The target was a galectin from Lupinus, possibly a single domain of it: MAADEQVQVAVFAQTNLDTRIAFNTPLDITASAFKRDFERVHFTCLPNIGEIQVNGLMVKQKSCFYYLPDSLPLKYAFPGTRSTWFIHVEVRHLKNPCTSTKRK

The starting binder was a nanobody of 123 residues: QVQLVETGGGLVQAGGSLRLSCAASGSTSSIVAMGWFRQAPGKEREFVATIMWSLGITYYADSVKGRFTISRDNGKNMVYLQMHSLKPEDTAIYYCAAILYLRGGRGIGDPYWGQGTQVTVSS

The predicted pose of the binder on its target:
């Protein structure tokens, strides 16, 4: 068994474009690695939005949003829970040609 | 890595139904999502539907919502696209796609693609 199935957690992500994506991610993932994974999942699942780049990850505590640093393992932003994470993702459109909608 | 094989394409009259199947083999335990894309002659490949592998959450292109249903059978490593109320504009080669976690903690890789199956809807 070479595919090391690490402990995974469900992540429910909402973006500033009002897109919503949920998928499992490794429990020990860093913010930076999650950003790269999220870009790929978002484009695969919602390609009509076009390619996006993640500018920041945020968690909501009470009524405030807090940006997470790139080196932070995400689990430290969700103390006391290992089963489901709710995260806000700040994205921007990558500049695609306006006359074409390409998919990989 | 995985290999994807589509079946179920064919000729159907407008208003008809068809069910596509995609069998995944290989390193299927690392699959994150699978989906269907289509390409009509002279057009770019377009998104049809995706399903998240472990959670079963689905996403659809607006042009197929209410008519197409994506589903999965984790035990058989199968994903399906049930198509109803087919229209001539649904005519295309339908491709199965999958994204997976790469080995060594390298995150999620580029999609794997099947060879496609032709769906033709006559008016």
């Amino acid at each position: 068994m070479a595919a090391d199935e690490q402990v995974q957690v469900a992540v429910f992500a909402q973006t500033n474009l009002d897109t919503r994506i949920a998928f499992n991610t490794p429990l020990d993932i860093t913010a930076s690695a999650f950003k790269r994974d999220f870009e790929r999942v978002h484009f695969t699942c919602l390609p009509n939005i076009g390619e996006i780049q993640v500018n920041g990850l945020m968690v909501k505590q009470k009524s405030c949003f807090y940006y997470l640093p790139d080196s932070l393992p995400l689990k430290y932003a969700f103390p006391g829970t290992r089963s489901t994470w709710f995260i806000h993702v700040e994205v921007r459109h990558l500049k695609n040609p306006c006359t074409s909608t390409k998919r990989k | 890595q995985v290999q994807l094989v589509e079946t179920g394409g064919g000729l159907v009259q407008a208003g008809g139904s068809l069910r596509l199947s995609c069998a995944a083999s290989g390193s299927t335990s690392s699959i994150v999502a699978m989906g269907w894309f289509r390409q009509a002659p002279g057009k770019e490949r377009e998104f049809v539907a995706t399903i998240m592998w472990s959670l079963g959450i689905t996403y659809y292109a607006d042009s197929v919502k209410g008519r197409f249903t994506i589903s999965r059978d984790n035990g058989k490593n199968m994903v399906y696209l049930q198509m109803h109320s087919l229209k001539p504009e649904d005519t295309a080669i339908y491709y199965c796609a999958a994204i997976l976690y790469l080995r060594g903690g390298r995150g999620i890789g580029d999609p794997y693609w099947g060879q496609g199956t032709q769906v033709t809807v006559s008016s």

The site spanned a stretch of target strands, including Ala10, Phe12 and Arg20 through Pro26, and a helical region running from Asp37 to Pro47. The binder's CDR2 lay mainly across the strands and against target Cys45, while CDR3 reached target Asp37, Arg40, Val41 and Thr44 and also touched Asn24 and Pro26. Residues are numbered sequentially along each chain, without an antibody numbering scheme.

All structures and changes in binding described here were computed, and none was measured. Each design was made from, and compared with, the best one so far, called the baseline.

Asp110Gly, in CDR3, yielded a binder predicted to be tighter. Both aspartate and glycine only grazed target Arg40. Elsewhere, binder Ser54 gained packing against target Asn24, and framework Phe47 lost its contact with target Cys45. Glycine may have let the loop settle more comfortably, but the contacts offered no clear explanation. The swap was kept.

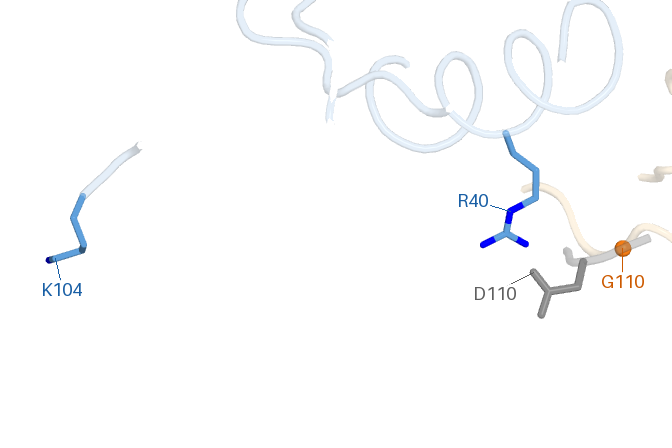
Asp110Gly near target Arg40 and Lys104, with the old side chain in gray, the new one in orange and target residues in blue. These views use one predicted model apiece and draw its polar contacts as dashes; the description keeps to bonds found in a majority of the models.

Ile108Lys greatly weakened predicted binding. The CDR3 isoleucine had packed against target Asp37 and Arg40 while its backbone hydrogen-bonded to Asp37, and the variant could not be placed reliably on the target. Lysine probably made a poorer packing surface and brought a positive charge close to the arginine. Ile108 stayed.

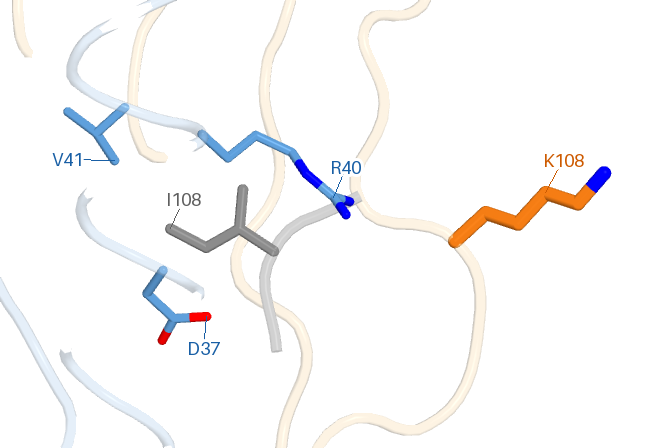
Ile108Lys laid onto the earlier design's pose, beside target Asp37, Arg40 and Val41.

For Ile99Pro, also in CDR3, the model expected binding to fall sharply. Isoleucine had rested on target Val41 and Thr44, whereas proline gave no dependable complex. Its short ring may have failed to reach the helix, or its rigid backbone may have distorted the loop. The swap was discarded.

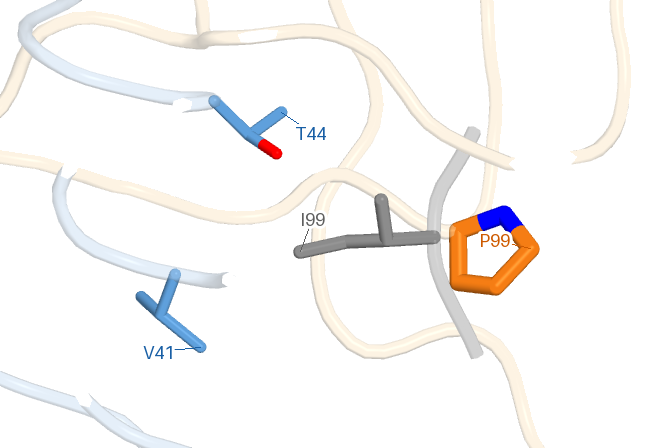
Ile99Pro laid onto the earlier design's pose, facing target Val41 and Thr44.

Following Ser54Gln and Ile57Phe, made together in CDR2, predicted binding was enhanced. Gln54 still packed on target Asn24 but lacked the serine's hydrogen bond to it. Ile57 had only brushed target Phe12 and Ala22, and the larger phenylalanine packed against both. An aromatic ring plausibly suited this nonpolar patch, although neither swap was tested alone. Both entered the baseline.

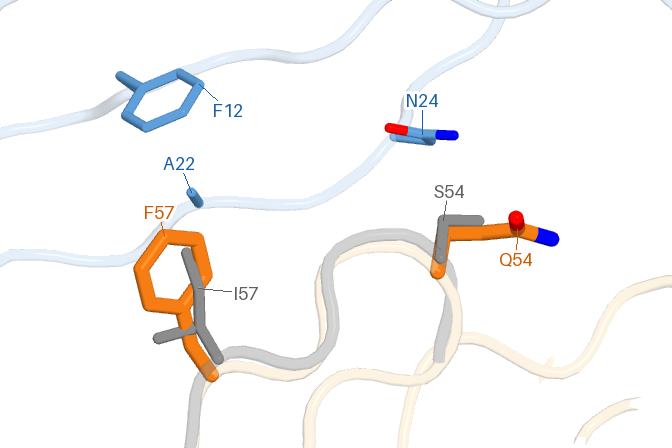
Ser54Gln and Ile57Phe with target Phe12, Ala22 and Asn24.

When Ile99Val was introduced, the complex was predicted to be much weaker. Valine, one carbon smaller than isoleucine, kept the contact with target Thr44 but lost the one with Val41. Together with the proline result, this suggested that the position needed enough length to cover both. Ile99 was retained.

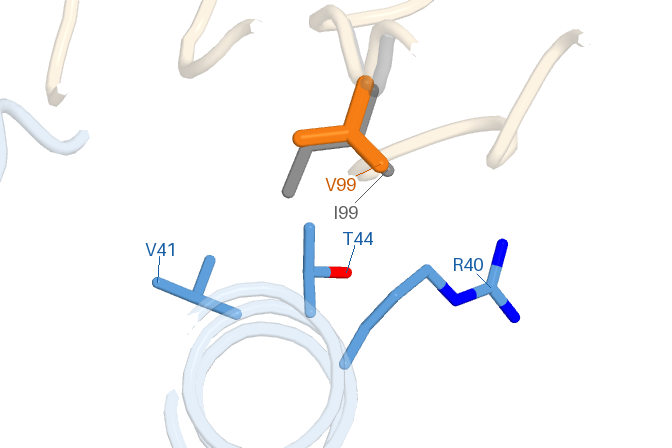
Ile99Val beside target Arg40, Val41 and Thr44.

The pairing of Gln54Lys in CDR2 with Gly107Lys in CDR3 was classed as strongly reducing predicted affinity. Position 54 still packed on target Asn24, and position 107 still hardly touched target Asp37. Binder Arg106 gained a salt bridge to target Asp28, while binder Tyr101 lost packing on Asn24. These shifts did not readily explain so large a drop, and neither lysine could be singled out. Both were dropped.

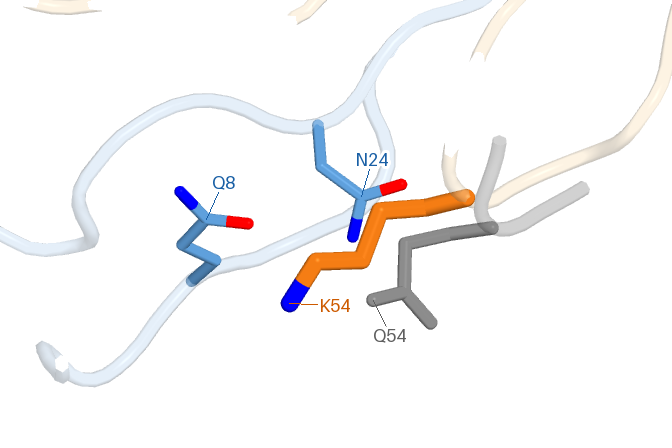
Gln54Lys near target Gln8 and Asn24.

Tyr59Met, in CDR2, yielded a far looser binder in the prediction. The tyrosine had hydrogen-bonded to the backbone of target Arg20 and packed on Cys45 and Leu46, thereby linking the strand and helical sides of the site. Methionine kept only the Leu46 contact, and binder Leu55 also came away from target Phe23. A flexible chain with neither ring nor hydroxyl apparently could not maintain that link, so tyrosine stayed.

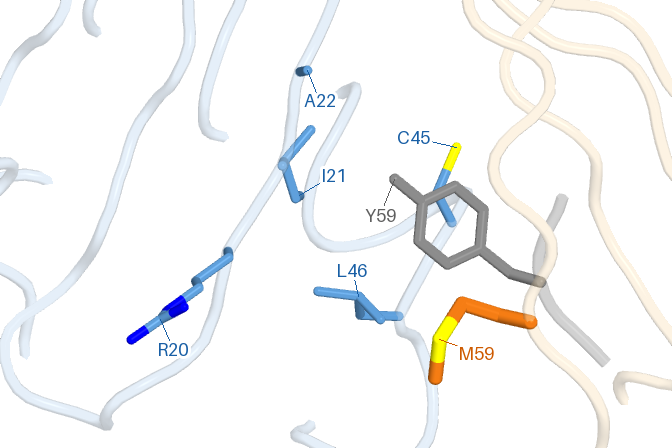
Tyr59Met among target Arg20, Ile21, Ala22, Cys45 and Leu46.

Met52Ile, in CDR2, improved predicted binding. Isoleucine preserved the packing on target Phe23 and Cys45 but gave up Val41. Nearby, binder Thr50 gained a hydrogen bond to the backbone of target Thr44, while binder Leu55 and Tyr101 lost packing on target Phe12 and Asn24, respectively. The compact, branched side chain may have allowed a better fit against the helix despite these losses. This design became the baseline.

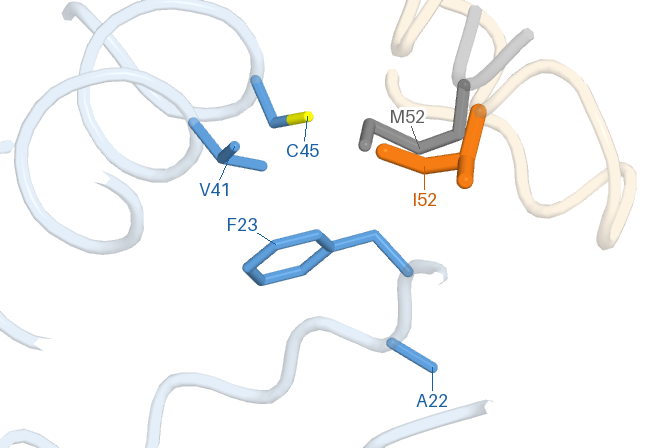
Met52Ile with target Ala22, Phe23, Val41 and Cys45.

For Tyr59Phe combined with Pro111Gln in CDR3, the model expected a steep fall in binding and found no trustworthy pose. Phenylalanine lacked the hydroxyl that could bond to the backbone of target Arg20. Pro111 had made no steady target contact but might have shaped its loop. Either swap could have been responsible, and neither was kept.

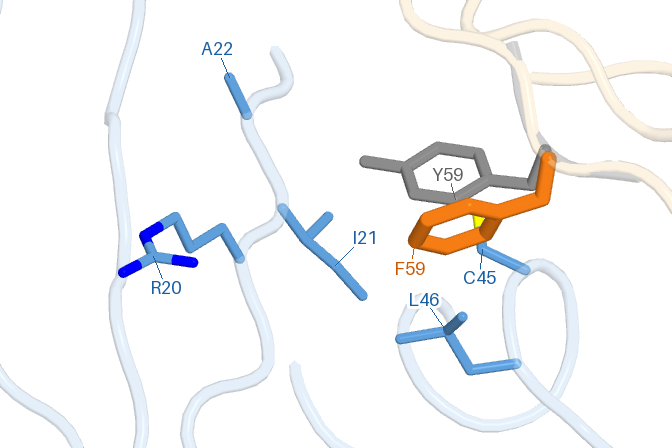
Tyr59Phe laid onto the earlier design's pose, near target Arg20, Ile21, Cys45 and Leu46.

Following Tyr59Glu, predicted binding was greatly reduced, and the binder's placement became uncertain. In this baseline the tyrosine packed on target Ile21, Cys45 and Leu46 as well as bonding to the Arg20 backbone. A carboxylate was probably costly to bury among those nonpolar side chains, and it could not replace the ring. The baseline stood.

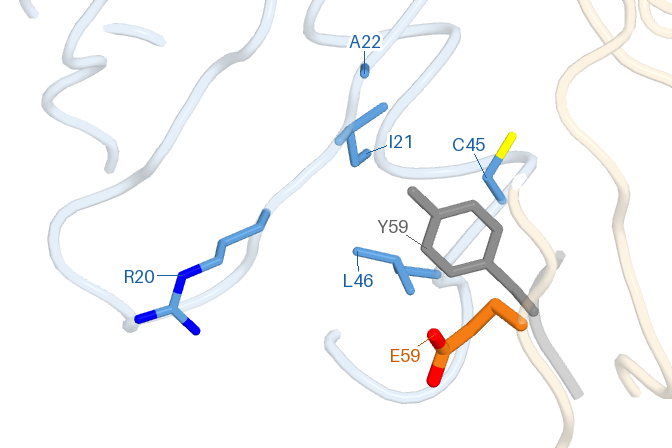
Tyr59Glu among target Arg20, Ile21, Ala22, Cys45 and Leu46.

When Ser29Tyr was introduced into CDR1, the modelled complex was tighter. Serine had made no lasting contact with the target, whereas tyrosine packed against target Asp4 and Gln6. The larger side chain seemed to extend the interface at its edge, where a ring with a polar tip could suit partly exposed neighbors. It was carried forward.

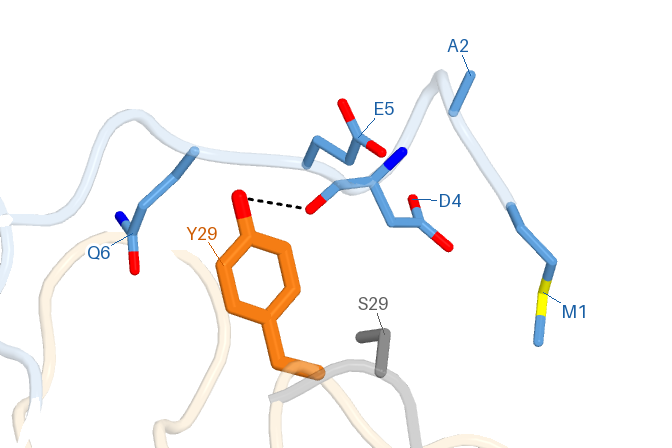
Ser29Tyr beside target residues Met1, Ala2, Asp4, Glu5 and Gln6.

The CDR3 pair Tyr101Glu and Ile108Leu was predicted to lower affinity severely. Tyr101 had hydrogen-bonded to the backbone of target Asn24 and packed on Pro26, while Ile108 had held target Asp37 and Arg40 through packing and backbone hydrogen bonds. No reliable pose remained. Losing the aromatic ring was the more drastic chemical change, but the effects could not be separated. Both swaps were rejected.

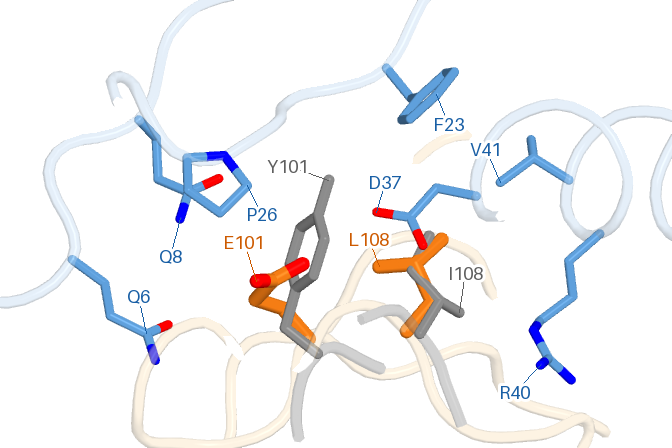
Tyr101Glu and Ile108Leu with target Phe23, Pro26, Asp37, Arg40 and Val41.

Leu55Gly, in CDR2, yielded a binder expected to be much looser. Leucine had covered target Ala10, Ala22 and Phe23, and without it the model could not settle on a complex. Glycine presumably left this hydrophobic patch uncovered and may also have loosened the loop. Leu55 remained.

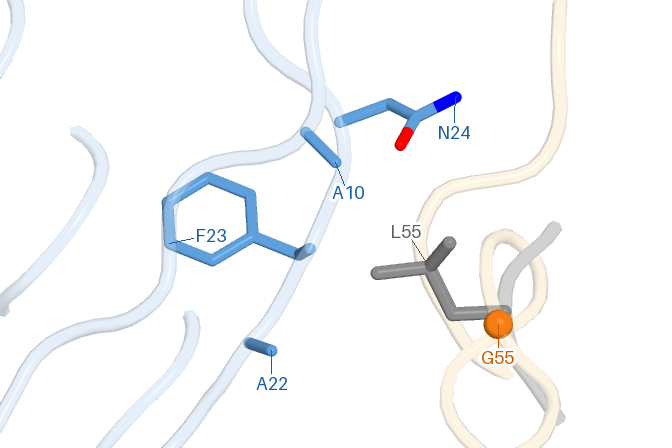
Leu55Gly laid onto the earlier design's pose, over target Ala10, Ala22, Phe23 and Asn24.

Tyr59Arg weakened predicted binding. Arginine packed on target Leu46 but lost the contacts with Ile21 and Cys45 and the bond to the Arg20 backbone. Binder Thr50 also lost its bond to target Thr44, although binder Ser30 gained one to target Gln8. The penalty was smaller than for methionine or glutamate, but arginine too appeared unable to span the site as tyrosine did, and it was not adopted.

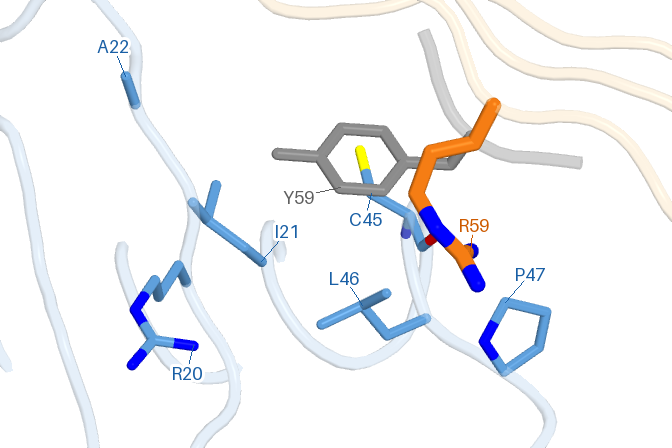
Tyr59Arg among target Arg20, Ile21, Cys45, Leu46 and Pro47.

For Ala33Asp, in CDR1, the model expected binding to drop heavily. Alanine had only just touched target Thr44, yet the variant had no convincing pose. A lightly contacting residue can still occupy a tight space, and this one may have had no room for a larger, charged group. Alanine was kept.

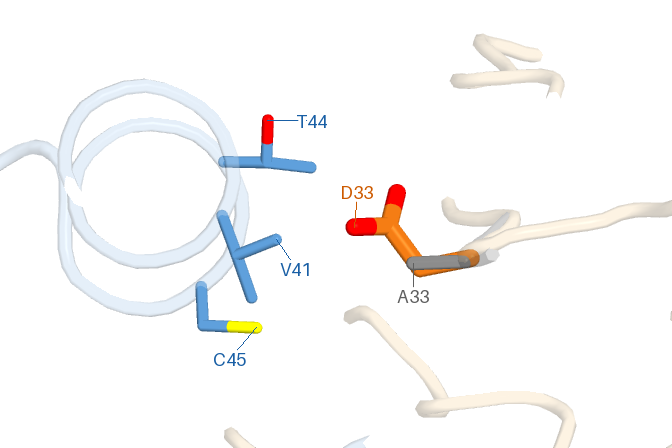
Ala33Asp laid onto the earlier design's pose, near target Val41, Thr44 and Cys45.

Following Ile99Leu, predicted binding was essentially unaltered. Leucine packed on target Arg40, Val41 and Thr44, just as isoleucine did in this baseline. Set beside the valine and proline results, this suggested that nonpolar reach mattered more than the position of the branch. With nothing gained, Ile99 stayed.

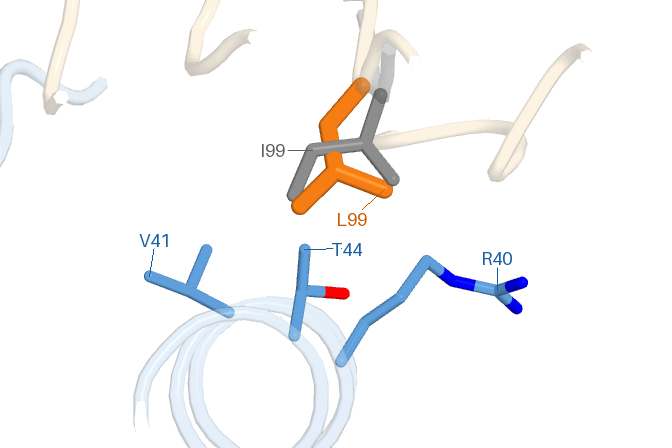
Ile99Leu against target Arg40, Val41 and Thr44.

When Tyr59Leu was introduced, the predicted complex was far weaker and had no well-defined pose. Leucine was hydrophobic enough for target Ile21, Cys45 and Leu46, but it was shorter than tyrosine and its side chain could not hydrogen-bond to the Arg20 backbone. Hydrophobicity alone seemed insufficient here, and the baseline was unchanged.

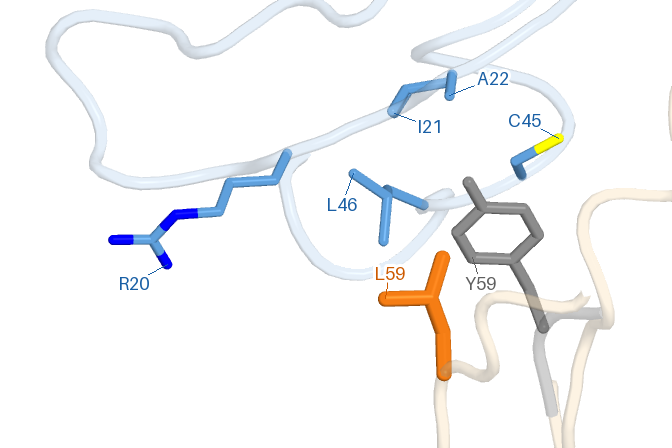
Tyr59Leu among target Arg20, Ile21, Ala22, Cys45 and Leu46.

The best design overall carried Ser29Tyr, Met52Ile, Ser54Gln, Ile57Phe and Asp110Gly. It was predicted to bind far better than the starting nanobody, with a confidently modelled interface, and its sequence was: QVQLVETGGGLVQAGGSLRLSCAASGSTYSIVAMGWFRQAPGKEREFVATIIWQLGFTYYADSVKGRFTISRDNGKNMVYLQMHSLKPEDTAIYYCAAILYLRGGRGIGGPYWGQGTQVTVSS

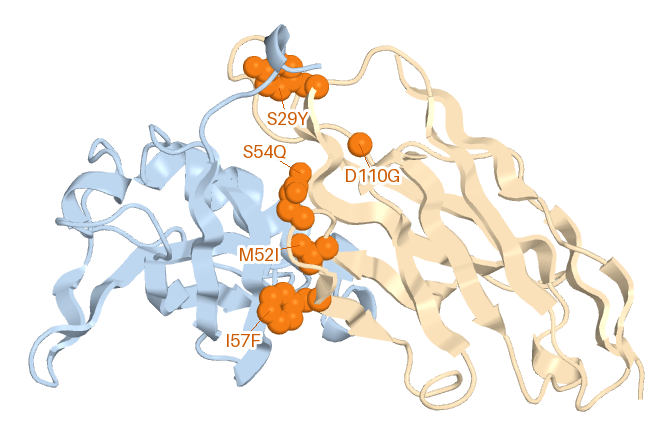
The whole final complex, with the target in pale blue, the binder in pale orange and the side chains that differ from the start as orange spheres.

Against this target, the predictions favored a hydrophobic CDR2 centered on Tyr59, which combined packing on target Ile21, Cys45 and Leu46 with a hydrogen bond to the Arg20 backbone. Around it they favored leucine at binder position 55 over target Ala10, Ala22 and Phe23, and isoleucine at 52 against target Phe23 and Cys45. Phe57, on target Phe12 and Ala22, was favored jointly with Gln54.

In CDR3, the predictions favored isoleucine or leucine at 99, long enough to reach target Val41. They also supported keeping Ile108 against target Asp37 and Arg40, and Tyr101 at target Asn24 and Pro26, though the latter was only changed as part of a pair. Glycine was preferred at 110, where its backbone bonded to target Arg40 in the best design. In CDR1, tyrosine at 29 added contact with target Asp4 and Gln6. The changes to avoid, by these predictions, were replacing Tyr59, shortening the side chains at 55 or 99, and placing charged groups at 33, 59 or 108.